Side-chain substitutions in a minibinder against an SRPBCC family protein

The target was an SRPBCC family protein from Cytophagaceae.

Target sequence: MPSFRVETLINSPIDYVWALFDQDLLAKLSPPFPPISINRFDGCNKGDLVQLEIKLGFFSLYWDSEITEDFQGEDIIYFIDEGTRIPLGITNWKHHHILEKRNAQQTMVIDQISYSTSSKFLDILLYPLLWGMIIYRKPFYQSLLTLR

Starting binder sequence: MKSKKELKIEALYRRFFNFNLEKKEENEGAKHLGEKDRNKVSKENQKLRREMAEKFAIELRAV

Predicted structure:
């Protein structure tokens, strides 16, 4: 039910941005804390599995997902990951990763998330945390994906 | 009228675009394969795309 969308304009051609969407990027988008291990990353194509371990010192949380759709067009490239095992009481997780060509030299990177939990209270409580995790990516998108 | 520098830049963009189009077509052609074989094609092509992007950036700076 709750959803949010974060858009980041990158001064690079869409094909350049897409060429950098791999496991190395995912690792570099991780916050300094908590430490996150990428236990599995097949890629960004339909059927691919992504498995993350969030290390909290004395125990770990697991964030596992599957790529359920992918599309590669001239002006838009996207893939969708859906949670198969998500912590914090999250019962549904859907993350649209969208690259939109704005012109030959600029790409909009879009993160659109929808999620639900067992209760509206938990939905509201988690919103700023999950939104903040995605906002955190913006300066890294700029630094890692900008040509020159 | 385009300068020699502008022509070199256009050629780099065209080469990079054509490379990515080729890899996209290879990935689309692989969708009829089994999961492991499709993933092998996709992973190799992703590695090649990153390598080409790095070369493109280096060559663009040298122009």
């Amino acid at each position: 039910m709750p959803s949010f969308r974060v858009e980041t304009l990158i001064n690079s051609p869409i094909d350049y941005v897409w060429a950098l969407f791999d496991q190395d990027l995912l690792a570099k988008l991780s916050p300094p804390f908590p430490p996150i291990s990428i236990n599995r990353f097949d890629g960004c194509n339909k059927g691919d599995l992504v498995q993350l371990e969030i290390k909290l010192g004395f125990f770990s949380l697991y964030w596992d997902s599957e790529i359920t759709e992918d599309f590669q067009g001239e002006d838009i490239i996207y893939f969708i990951d859906e949670g198969t095992r998500i912590p914090l009481g999250i019962t549904n997780w859907k993350h649209h990763h969208i690259l939109e060509k704005r012109n030959a030299q600029q790409t909009m990177v879009i993160d659109q998330i929808s999620y639900s939990t067992s209760s509206k209270f938990l939905d509201i409580l988690l919103y700023p945390l999950l939104w903040g995790m995605i906002i955190y990516r913006k300066p890294f998108y700029q630094s890692l994906l900008t040509l020159r | 009228m385009k300068s020699k520098k502008e022509l070199k830049i256009e050629a780099l963009y065209r080469r990079f675009f054509n490379f990515n189009l080729e890899k996209k077509e290879e990935n689309e052609g692989a969708k009829h394969l089994g999961e492991k074989d499709r993933n092998k094609v996709s992973k190799e092509n992703q590695k090649l795309r990153r390598e080409m992007a790095e070369k493109f950036a280096i060559e663009l700076r040298a122009v």

All structures and all effects on binding were computed, not measured.

The first step, R50H, probably left the binder holding the target less tightly. In helix 2, Arg50 had formed salt bridges with target Asp22 and Asp24 and a hydrogen bond to the Leu20 backbone. Histidine still touched Leu20 and hydrogen-bonded to Asp22 but lost the salt bridges, suggesting that this acidic patch prefers a long, positive side chain.

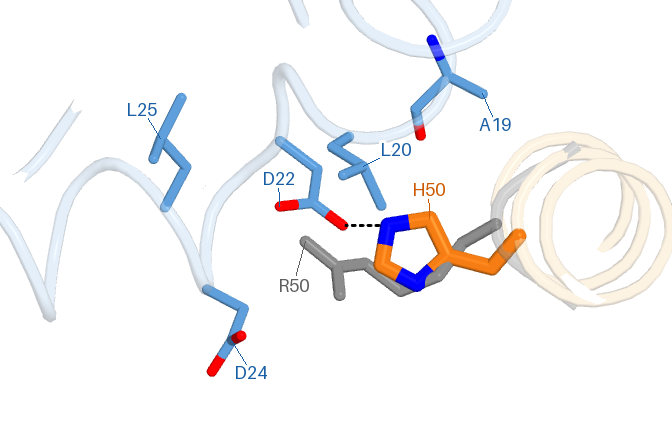
R50H near target Ala19, Leu20, Asp22, Asp24 and Leu25, with the old side chain gray, the new one orange and target residues blue. The close-ups each come from a single predicted structure, whose polar contacts are dashed; a bond that most other predictions lack is treated as absent in the text.

Y13Q, in helix 1, was a predicted gain for binding and became the parent for further substitutions. Tyrosine had rested on target Pro13, whereas glutamine hydrogen-bonded to the Ala104 backbone. The binder also shifted, bringing its Phe16 against target Ala19 and its Phe17 against Asp15 and Gly73, so the benefit may have come from the overall fit.

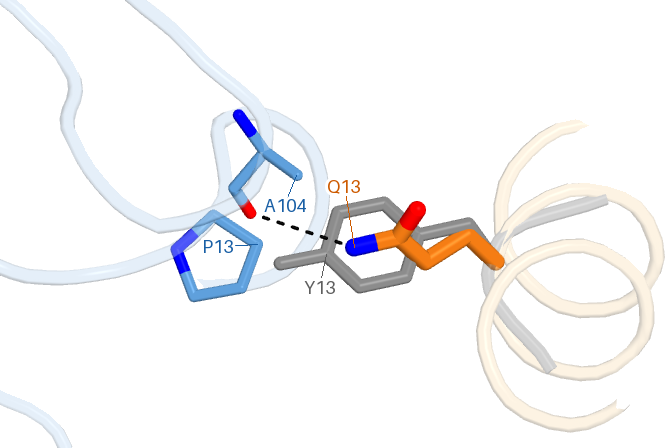
Y13Q near target Pro13 and Ala104, with the old binder laid onto the new pose.

Predicted affinity after K31E was sharply reduced. Lys31, in helix 1, had donated a hydrogen bond to the backbone of target Lys46, while glutamate found no lasting contact. A negative charge may also have been unwelcome in a region containing target Asp48 and Asp70.

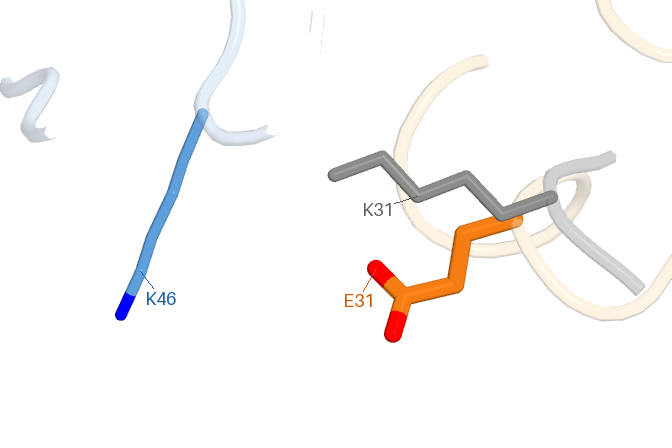
K31E near target Lys46.

N20K, in helix 1, probably made binding much weaker. Asparagine had hydrogen-bonded to the backbone of target Asp15 and lain against Trp18. Lysine gained a salt bridge to Asp15 and a bond to the Gly73 backbone, but binder Gln13, Phe16 and Phe17 each lost contacts. The longer side chain seemed to unsettle its neighbors.

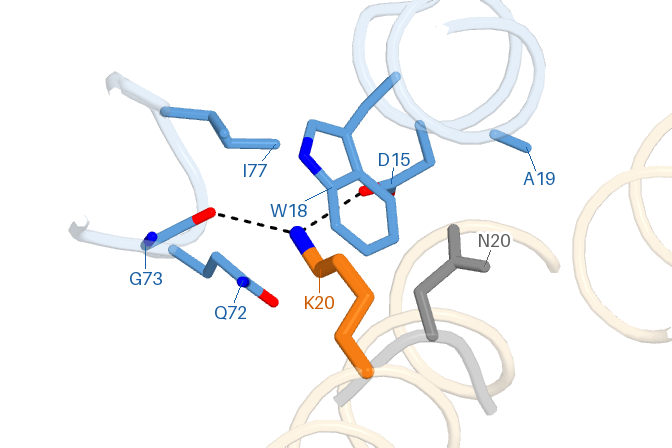
N20K among target Asp15, Trp18, Ala19, Gln72, Gly73 and Ile77.

F17L was a large computed loss for binding. From helix 1, the phenylalanine ring had covered target Asp15, Gly73 and Glu74, which leucine only grazed. Binder Asn20 also lost its bond to the target backbone, so the ring's breadth appeared to help seat this part of the helix.

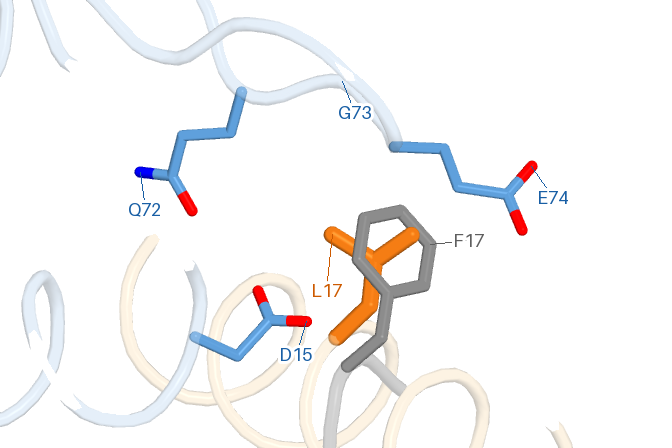
F17L beside target Asp15, Gln72, Gly73 and Glu74.

Modelled affinity improved after N39Q, and the substitution was carried forward. In helix 2, asparagine had scarcely reached target Asp42. Glutamine hydrogen-bonded to it, presumably because an extra methylene brought the same amide within range. Binder Gln46 also gained contact with target Phe41.

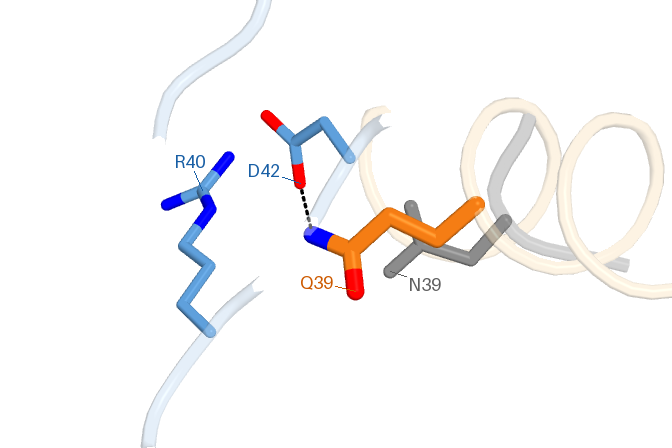
N39Q near target Arg40 and Asp42.

The next step, K43G, probably loosened binding. It removed the hydrogen bond from binder Lys43 to target Gln23, and binder Gln46 lost its bond to the backbone of the same residue. Glycine may additionally have made helix 2 less stable.

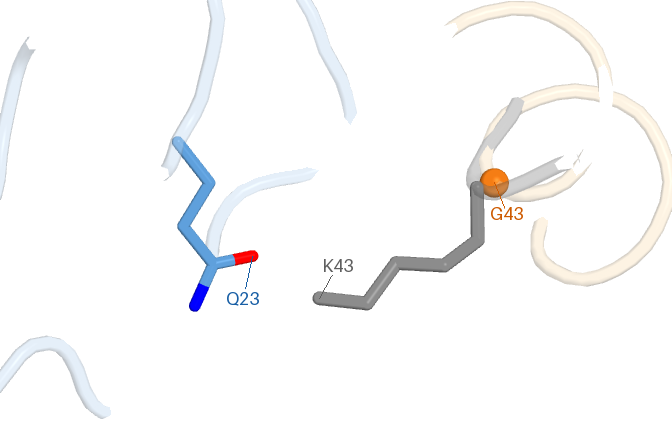
K43G near target Gln23.

Q13F made little difference to predicted binding, and the parent kept glutamine. Phenylalanine exchanged the hydrogen bond to the target Ala104 backbone for packing against Pro13, while binder Leu21 and Ala57 picked up contacts elsewhere. The added packing apparently offset the lost bond.

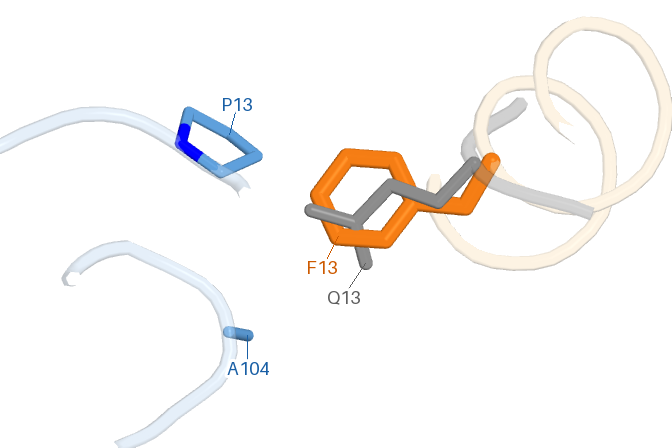
Q13F beside target Pro13 and Ala104.

Computed affinity after R49N was essentially unchanged, and the substitution was not retained. In helix 2, arginine had lain against target Trp18 and Ala19 and bonded to the Trp18 backbone. Asparagine kept only the Ala19 contact, suggesting that the rest was dispensable in this parent or compensated elsewhere.

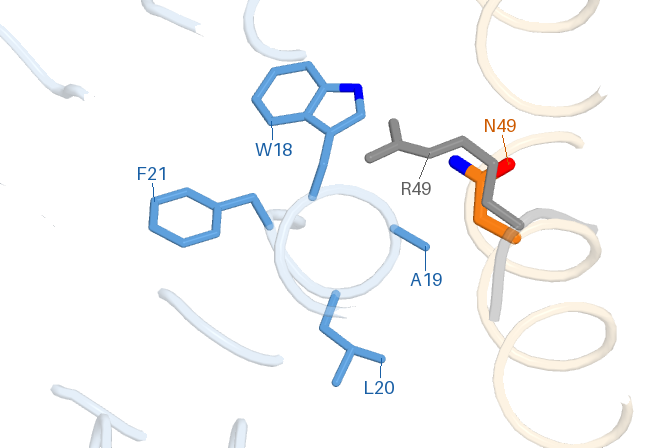
R49N near target Trp18, Ala19, Leu20 and Phe21.

Together, K31A and S42H probably left the binder less tightly bound. Alanine gave up the bond to the target Lys46 backbone. In helix 2, histidine bonded to target Asp48, whereas serine had engaged the Asp42 backbone. Binder Gln46 also lost its hold on target Gln23 and Phe41. The cost could not be assigned to either substitution alone.

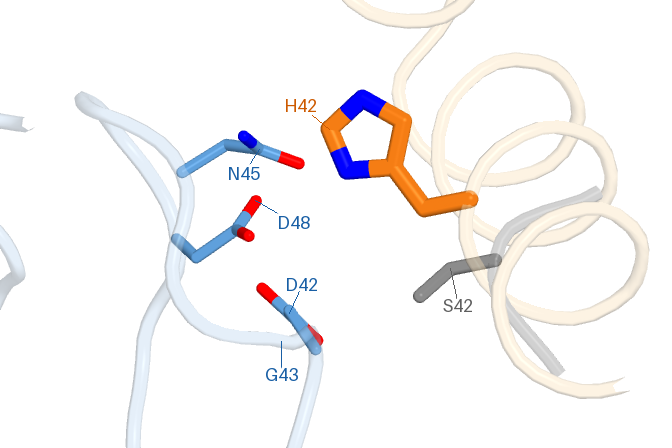
S42H among target Asp42, Gly43, Asn45 and Asp48.

R49F was a severe predicted loss for binding. The variant could not be placed reliably on the target, so nothing showed what replaced arginine's contacts with target Trp18 and Ala19. Because asparagine had been tolerated, the rigid, bulky ring was a likelier cause than the missing charge.

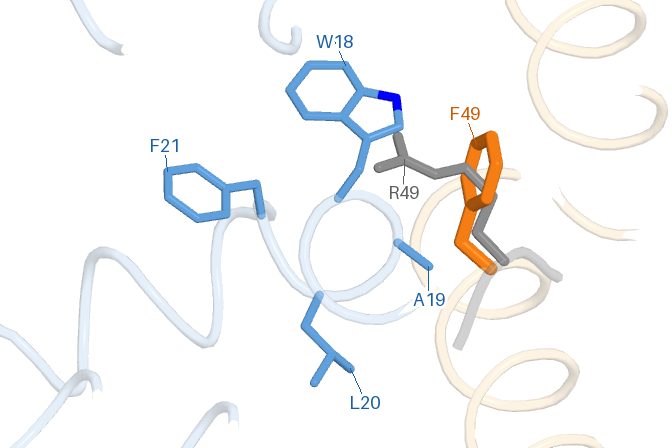
R49F with target Trp18, Ala19, Leu20 and Phe21.

Predicted affinity rose after Q13Y and F16L were made together, and both entered the parent. Tyrosine now packed against target Pro13 and Ala104 while keeping the backbone hydrogen bond that glutamine had made. One turn along helix 1, leucine retained phenylalanine's contacts with target Asp15 and Tyr16 but not Ala19. Tyrosine had lacked the Ala104 bond in the starting design, so its value may depend on its surroundings, although neither substitution was tested alone in this parent.

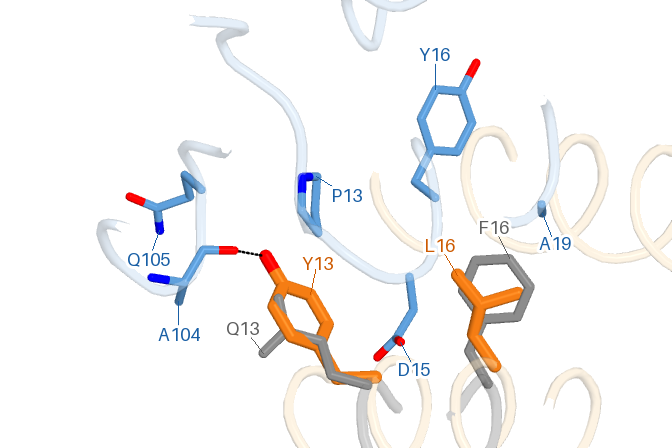
Q13Y and F16L near target Pro13, Asp15, Tyr16, Ala19, Ala104 and Gln105.

E35N, in helix 2, probably left binding about as tight as before and was not adopted. Glutamate had formed a salt bridge with target Arg40, which asparagine merely brushed, and binder Gln39 lost its bond to target Asp42. The contacts did not explain why these losses cost so little.

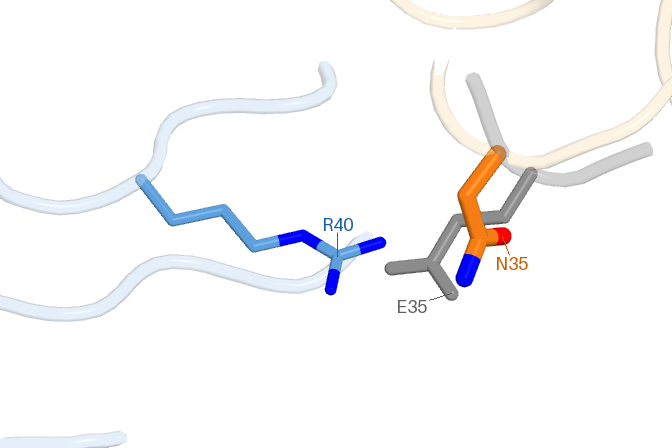
E35N near target Arg40.

R14H, in helix 1, was neutral for modelled binding, so arginine stayed. Its salt bridge to target Glu74 disappeared, and histidine made no persistent contact. Surface ion pairs often contribute little because water competes for both charges, which may have applied here.

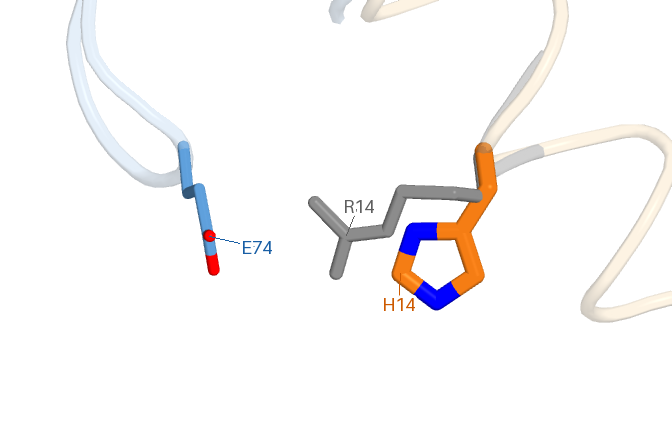
R14H near target Glu74.

Expected affinity fell steeply when R49N was combined with R61Y, and no reliable complex emerged. In the parent, Arg49 had touched target Ala19 and bonded to the Phe21 backbone, while Arg61, at the end of helix 2, had bonded to the backbone of target Arg148. The earlier tolerance of R49N cast suspicion on tyrosine or the combination, but the parent had changed since that step.

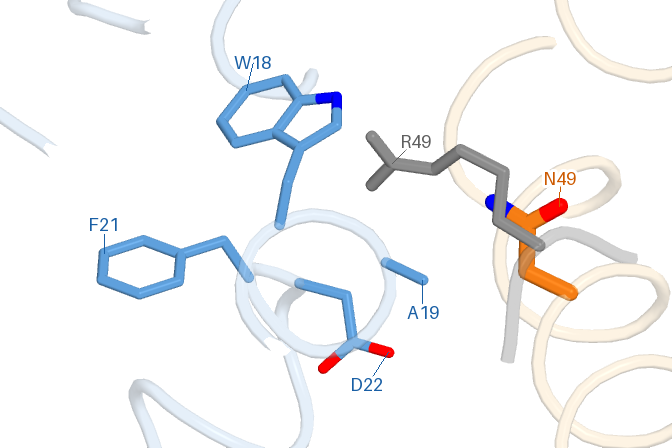
R49N near target Trp18, Ala19, Phe21 and Asp22, with the variant laid onto the parent's pose.

R61N probably left the binder holding the target just as tightly, and the parent was kept. The shorter asparagine hardly reached target Arg148 and lost the backbone hydrogen bond, suggesting that this peripheral contact added little.

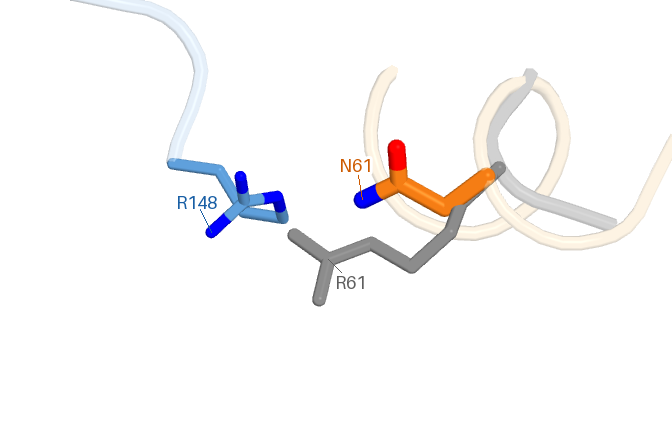
R61N near target Arg148.

K31M with R61G had no appreciable effect on predicted binding, and neither was retained. Methionine replaced lysine's bond to the target Lys46 backbone with packing against Gly47, while glycine lost contact with target Arg148. Binder position 31 therefore seemed not to require a positive charge, at least in this pairing, where a long side chain still reached the target.

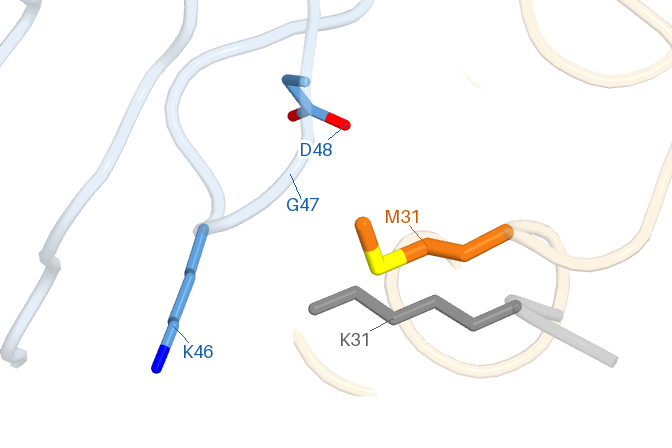
K31M beside target Lys46, Gly47 and Asp48.

The best design was the parent formed by the step combining Q13Y and F16L, and it was predicted to bind far better than the start. Because position 13 had returned to tyrosine, it differed from the start only by F16L and N39Q.

Final binder sequence: MKSKKELKIEALYRRLFNFNLEKKEENEGAKHLGEKDRQKVSKENQKLRREMAEKFAIELRAV

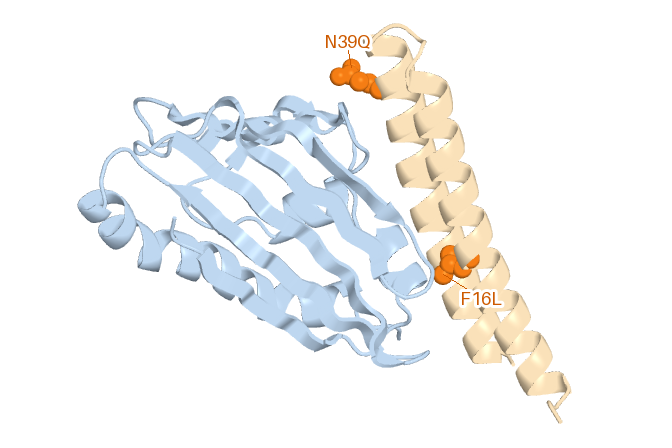
The final complex, with the target pale blue, the binder pale orange and side chains that differ from the start as orange spheres.

In binder helix 1, the predictions favored a broad ring at position 17 over target Asp15 and Glu74, and a compact asparagine at 20 for the Asp15 backbone. Position 13 accepted glutamine or an aromatic ring beside target Pro13 and Ala104, and fared best as tyrosine paired with leucine at 16. Position 31 appeared to suit a long, nonacidic side chain reaching target Lys46 or Gly47. In helix 2, the predictions favored long polar side chains: glutamine at 39 near target Asp42, lysine at 43 near target Gln23, and arginine at 50 for target Asp22 and Asp24.

Binder positions 14, 35, 49 and 61 each tolerated a replacement that removed the charge. The largest predicted penalties, and so the changes to avoid, were leucine at 17, lysine at 20, glutamate at 31, phenylalanine at 49, and asparagine at 49 combined with tyrosine at 61. Glycine at 43, histidine at 50, and alanine at 31 paired with histidine at 42 were also disfavored.